Client: The target is a type III toxin-antitoxin system ToxN/AbiQ family toxin from Eubacteriales.

Target sequence: MKLVKISNKFFNDCKKNNIHKELMFNEDGRPSVLIVRLKYKGNFHKFVVPLRSNISPTTPKNQYMSLPPNSKTKPHHSHGIHYIKIFPITDKYVQSYLISDPFDLMVKNIIDNNESEIIQACQDYLFECENGNKHFMTPDIDGIIKMLDMLDENKDTN

Starting minibinder: NFEDDFPPEEAEAEIKEIKEDFIEKFKKYMKSVGVDSPEKIEYLKRELNKFYNEYKEGKIKASESLEKMEDIFFDLAADIQAELAQ

Backbone model:
């Protein structure tokens, strides 16, 4: 599990397939947590969970993990890993997130120290999605998997 | 980034479309949970138009405008969830 960036190509490919509107907009290389192996509908996939700077204080606590506030975090809001924004990915869209300052290192260390909790929360949420309890702001996981499989299938058949 | 994929006029049109989509999604969400709040809808419209206009006026970047729109949407959705849990 590590901090990554998602390439603009991913968002453009999703837009071509009209599955882009629930995705977090890619502002200046927004960091995401890459989880290399989560189960969804009987198969294992790579998933990413974006960080959000302004999670509302009324947000159910089981939907996110709090992080230290960043420069964008408003009063009474939380910087955090917002689990319900999870979406599948493949390696061709993943870019390195450079740990360039003490704040990024602190965030990385918190994520590394809480790996089991983050993985379990994401896996639990994906189970809820399988059972028809997907939050309406969650990305189109099924549509993205279909897009990714079609692109990967073309590569494998060639 | 978002601006690199579109000329300025096309970027403005895309952001406007996303703004309208947020409004329609929020209306659908309220209907799905049995909430009727014209006040929340009007608040959402005012805030989204504010962030859209700030982008058009060059005060904020497109990506910043869209992030602020999403934040307000999530704030309102979370408030409704909290109200229903009471």

Consultant: Every structure and binding outcome here comes from computation rather than experiment.

Client: Does E70G make the starting binder less effective at binding the target?

Consultant: Yes, it is predicted to be far less effective. E70, on the binder's helix 3, rests against target M24 and forms a salt bridge with K85. Glycine can do neither and tends to loosen helices, which may explain the loss, though this candidate's placement is uncertain. The start remains the current lead.

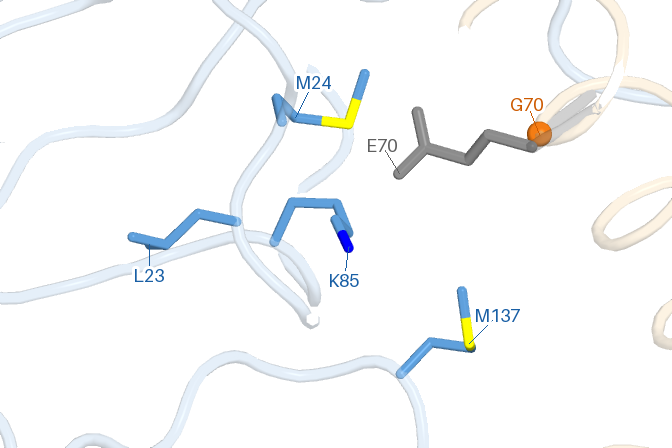
E70G overlaid on the earlier pose near target M24 and K85, with the old side chain gray, the new residue orange and target residues blue. Only one of the repeated predictions is pictured each time, with dashes for its possible hydrogen bonds; the description keeps to bonds found in a majority of the models.

Client: Can you tell me whether K25A with S63Y improves or worsens binding?

Consultant: Neither; the prediction is neutral, so neither is kept. Alanine on helix 1 gives up the salt bridge to target E22, while tyrosine on helix 3 extends the serine's contact with target E27 to D28. The effects may cancel, or both may be small.

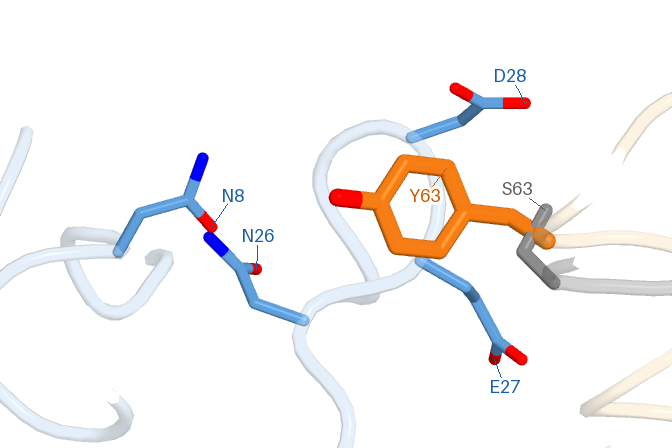
S63Y beside target N26, E27 and D28.

Client: How would you classify F6M with D79E: affinity-enhancing, affinity-reducing or neutral?

Consultant: Neutral, as modelled. Binder loop residue F6 lies against target K15, and binder D79 hydrogen-bonds to target T58. Both replacements only graze those partners, suggesting that neither contact is essential.

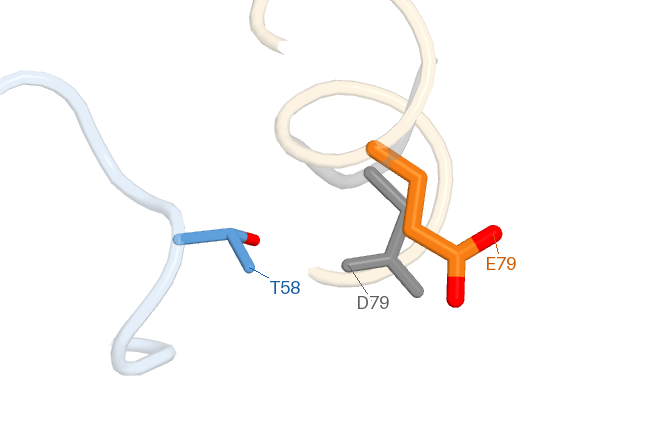
D79E beside target T58.

Client: Does F6M with D71T weaken binding?

Consultant: Yes, predicted binding is weaker, and no reliable pose emerges. D71 on helix 3 forms a salt bridge with target R52, which uncharged threonine cannot replace. Since F6M is tolerated in the previous candidate, D71T is the likelier cause.

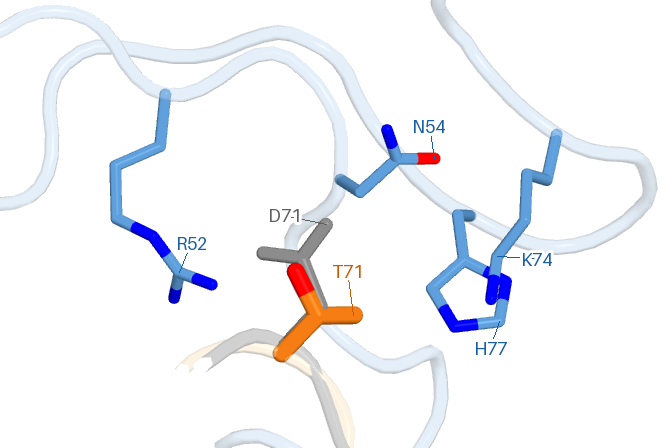
D71T near target R52, N54 and H77.

Client: Does E67Q with F74I improve or worsen binding?

Consultant: It worsens predicted binding greatly. Binder E67 pairs with target R30 and K72, while binder F74 nestles among target R52, H82, K85 and M137. Glutamine removes the charge, and isoleucine replaces a flat ring with a side chain branched near the backbone. Either could hurt, and the pose is too uncertain to show what remains.

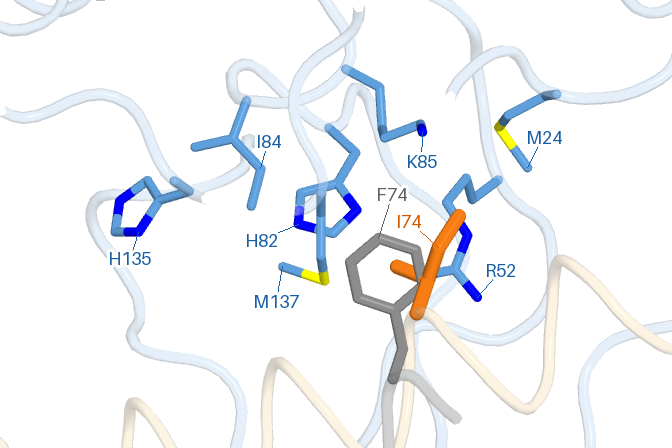
F74I among target R52, H82, K85 and M137.

Client: Is S63N affinity-enhancing, affinity-reducing or neutral?

Consultant: Neutral, by prediction. The serine touches target E27, whereas asparagine only brushes D28. Binder I18 and L66 gain contact with target M24, without a net benefit. Either small polar residue seems acceptable beside this acidic loop.

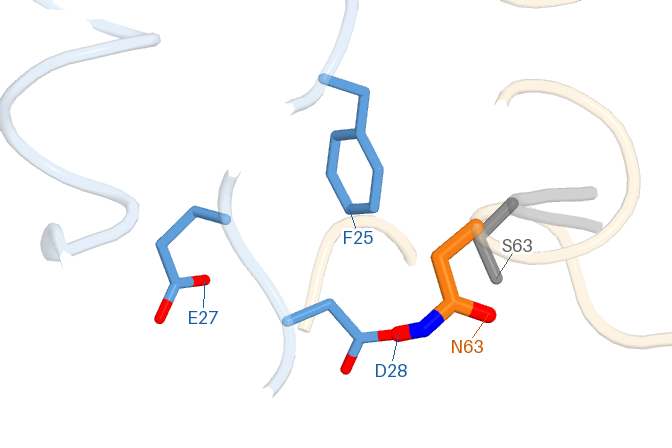
S63N near target F25, E27 and D28.

Client: Does D75Q render the binder less effective?

Consultant: No; it is expected to be about equally effective. The binder's aspartate hydrogen-bonds to target H77, and glutamine instead leans on target S56. That looks like an even exchange, and the start is still the current lead.

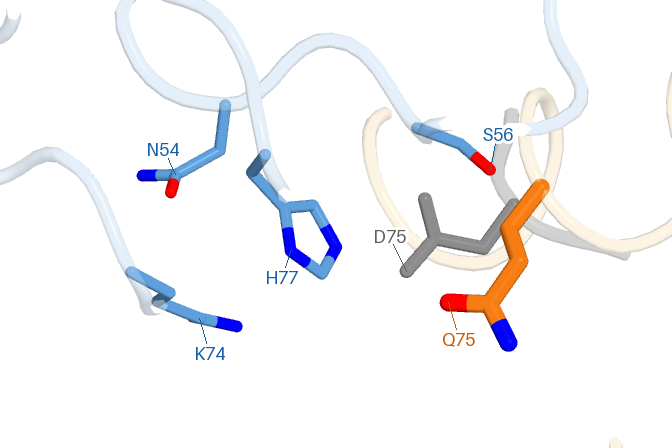
D75Q near target S56 and H77.

Client: Can you tell me whether E70G with F74L improves or worsens binding?

Consultant: It worsens modelled binding sharply, leaving no dependable pose. Glycine again removes the side chain that meets target M24 and K85, while leucine replaces the ring beside target R52 and H82. E70G alone is already very damaging, so this says little about leucine.

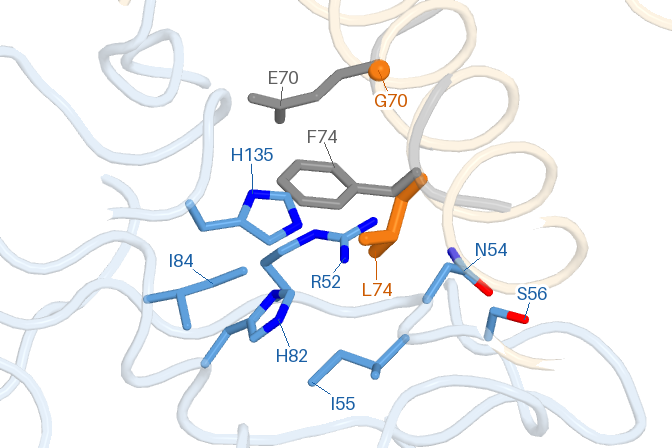
The F74L, E70G candidate overlaid on the earlier pose, near target R52, H82 and I84.

Client: How would you classify E14F with F74L?

Consultant: Strongly affinity-enhancing in the prediction, and it becomes the current lead. On helix 1, E14 forms a salt bridge with target K15; phenylalanine instead lies against target F11, K15 and H20. Binder L74 keeps contact with target R52 and M137 but loses H82 and K85. Burying a ring against aromatic neighbours and the lysine's hydrocarbon stem plausibly drives the gain, though neither substitution is seen alone.

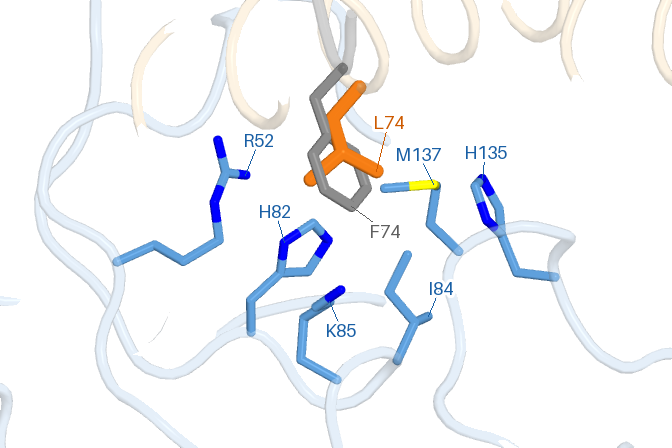
F74L among target R52, H82, K85 and M137.

Client: Does adding L66W and A82Q make the binder less effective?

Consultant: Yes, less effective as modelled, so both are dropped. Binder L66 sits against target F25, and tryptophan also reaches F11. Glutamine at binder position 82 meets target T58, which alanine hardly reaches. The added contacts do not explain the decline, though tryptophan may be too bulky here.

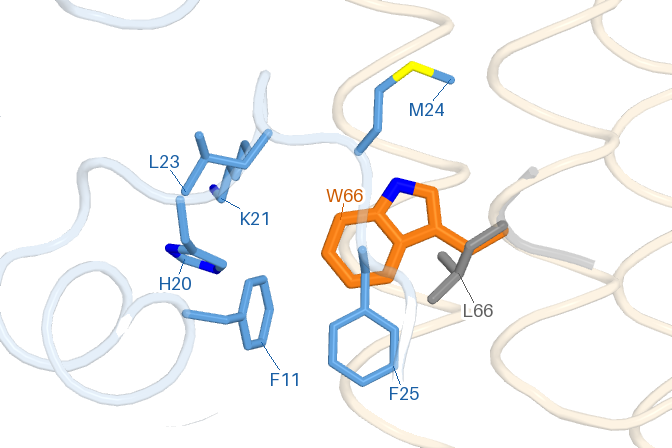
L66W near target F11, M24 and F25.

Client: Does E3V improve or worsen binding?

Consultant: It improves predicted binding and joins the current lead. E3, in the binder's N-terminal loop, has no stable partner; valine lies against target E27 and makes a backbone hydrogen bond to it. Neighbouring binder F2 gains contacts with target N8, N12 and K15. Removing a negative charge near E27 probably lets the loop settle, outweighing the lost links from binder D21 and D75 to target K21 and H77, respectively.

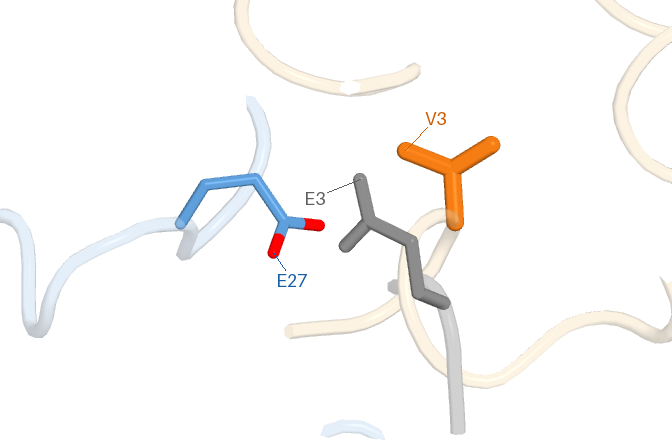
E3V beside target E27, with the earlier binder overlaid on the new pose.

Client: Is S63R with L74V affinity-enhancing, affinity-reducing or neutral?

Consultant: Strongly affinity-reducing, by prediction. Arginine trades the serine's contact with target E27 for a salt bridge to D28, while binder F2 and V3 lose backbone hydrogen bonds to that target loop. Valine still touches target R52 and M137, but is shorter than leucine and less suited to a helix. Either a disturbed loop or a poorer fit at position 74 could be responsible.

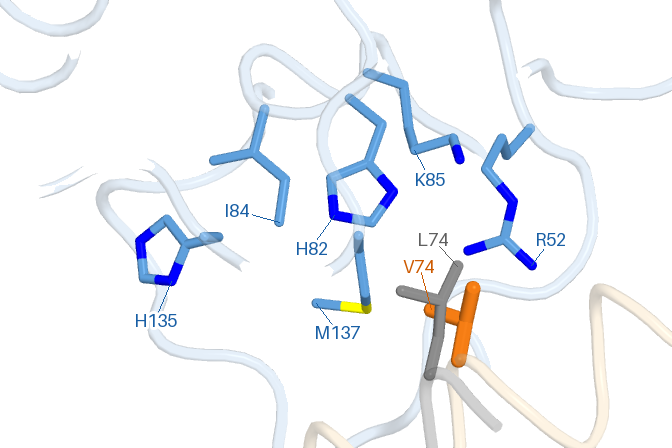
L74V among target R52, H82 and M137.

Client: Does F14Q with S63Y weaken binding?

Consultant: Yes, computed binding is weaker. In the current lead, F14 touches target K15, H20 and F25; glutamine keeps only K15. Tyrosine retains the serine's contact with target E27, while binder F2 loses its hold on target F25, N26 and E27. The earlier tolerance of S63Y points to the missing F14 ring, although that comparison predates E3V.

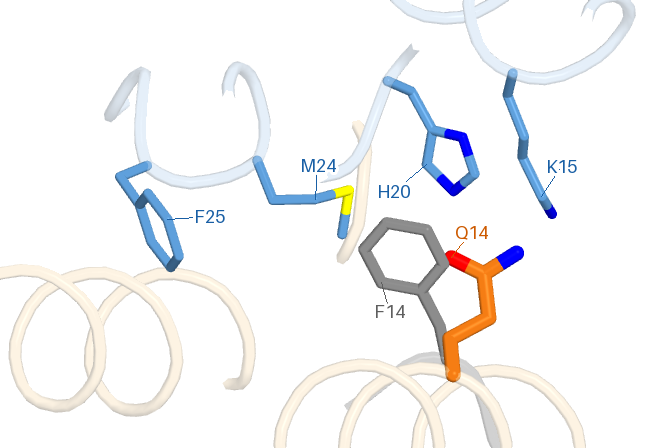
F14Q near target K15, H20 and F25.

Client: Can you tell me whether N1T improves or worsens binding?

Consultant: Neither; it looks neutral in the prediction and is not kept. Binder N1 touches target E27 and hydrogen-bonds to the backbone of D28, whereas threonine rests against target N26 and E27. Binder F2 and V3 lose their backbone hydrogen bonds to E27, so those particular bonds appear dispensable.

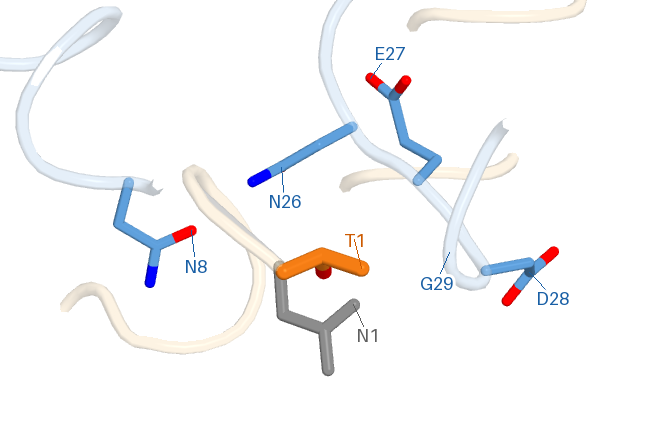
N1T near target N26, E27 and D28.

Client: How would you classify L74P?

Consultant: Severely affinity-reducing, as modelled. Leucine sits within helix 3, against target R52 and M137. Proline lacks the backbone hydrogen that a helix needs and probably distorts this central stretch, although there is no trustworthy pose to confirm it.

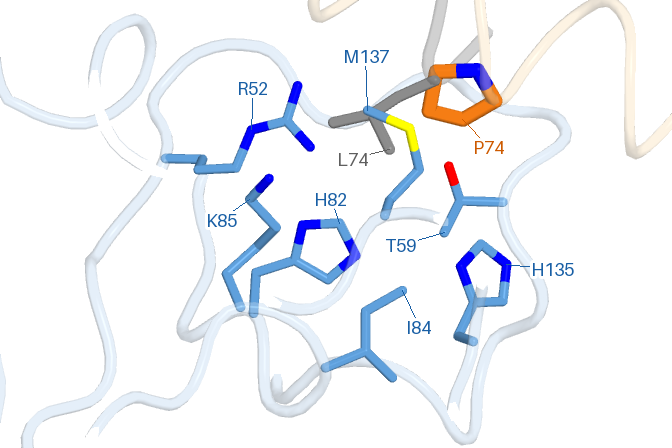
L74P among target R52, H82 and M137.

Client: Does A82L render the binder less effective?

Consultant: No; predicted binding is about the same, and the current lead stands. Near the end of helix 3, leucine makes contact with target T58, which alanine only skims. Extra packing at this edge seems to offer little.

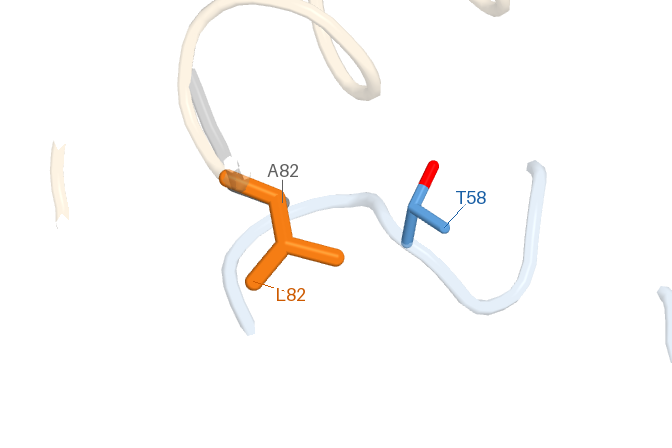
A82L beside target T58.

Client: Does D21S improve or worsen binding?

Consultant: Neither, according to the prediction, so the aspartate stays. Binder D21 lies against target K21 but also near the negatively charged E22. Serine removes that repulsion along with most of the K21 contact, which may balance out.

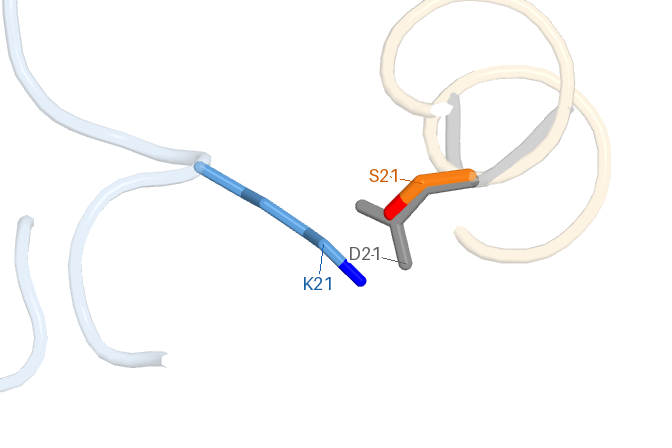
Binder substitution D21S beside target K21.

Client: Is D4N with F73V affinity-enhancing, affinity-reducing or neutral?

Consultant: Affinity-enhancing in the prediction, and both enter the current lead. Asparagine removes a negative charge close to target E27 and scarcely contacts it. On helix 3, F73 touches target M137, while valine meets both F136 and M137; binder A77 also gains contact with F136 as binder S32 loses it. Charge relief, a closer hydrophobic fit or both could account for the gain.

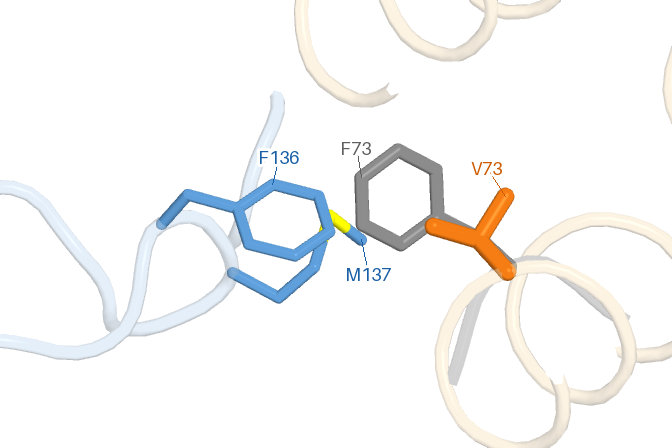
F73V beside target F136 and M137.

Client: Which candidate is best overall?

Consultant: The one carrying E3V, D4N, E14F, F73V and F74L. It is predicted to bind far better than the start, with a confidently modelled interface.

Final sequence: NFVNDFPPEEAEAFIKEIKEDFIEKFKKYMKSVGVDSPEKIEYLKRELNKFYNEYKEGKIKASESLEKMEDIVLDLAADIQAELAQ

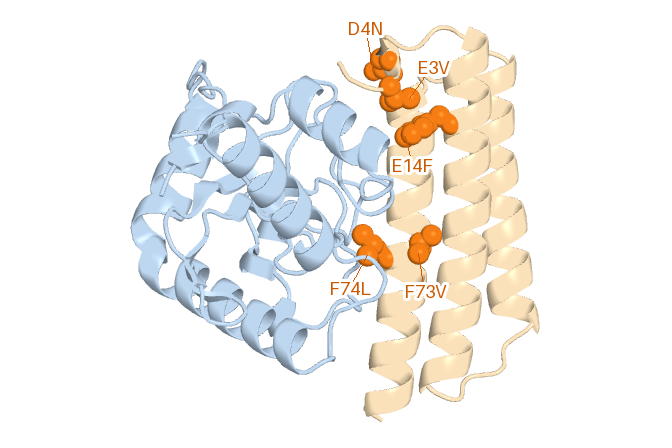
The final complex, with the target pale blue, the binder pale orange and the side chains that differ from the start as orange spheres.

Client: What does this target want from a binder?

Consultant: The predictions favor acidic side chains on helix 3 facing the target's basic residues: E67 with R30 and K72, E70 with K85, and D71 with R52. The evidence is most direct for E70, since the others change only in paired substitutions. Alongside them, moderately sized hydrophobic residues fit: binder L66 against target F25, V73 against F136 and M137, and L74 against R52 and M137.

On helix 1, they favor an aromatic residue at position 14, against target K15, H20 and F25. In the binder's N-terminal loop, they favor uncharged residues at positions 3 and 4 near target E27, with binder F2 resting on target F11, N12, K15 and F25.

Binder positions 1, 21, 75, 79 and 82 appear more forgiving. The predictions argue most clearly against glycine at 70 and proline at 74. On the weaker evidence of paired substitutions, they also discourage valine or isoleucine at 74, tryptophan at 66, arginine at 63, and removing the ring at 14 or the charge at 67 or 71.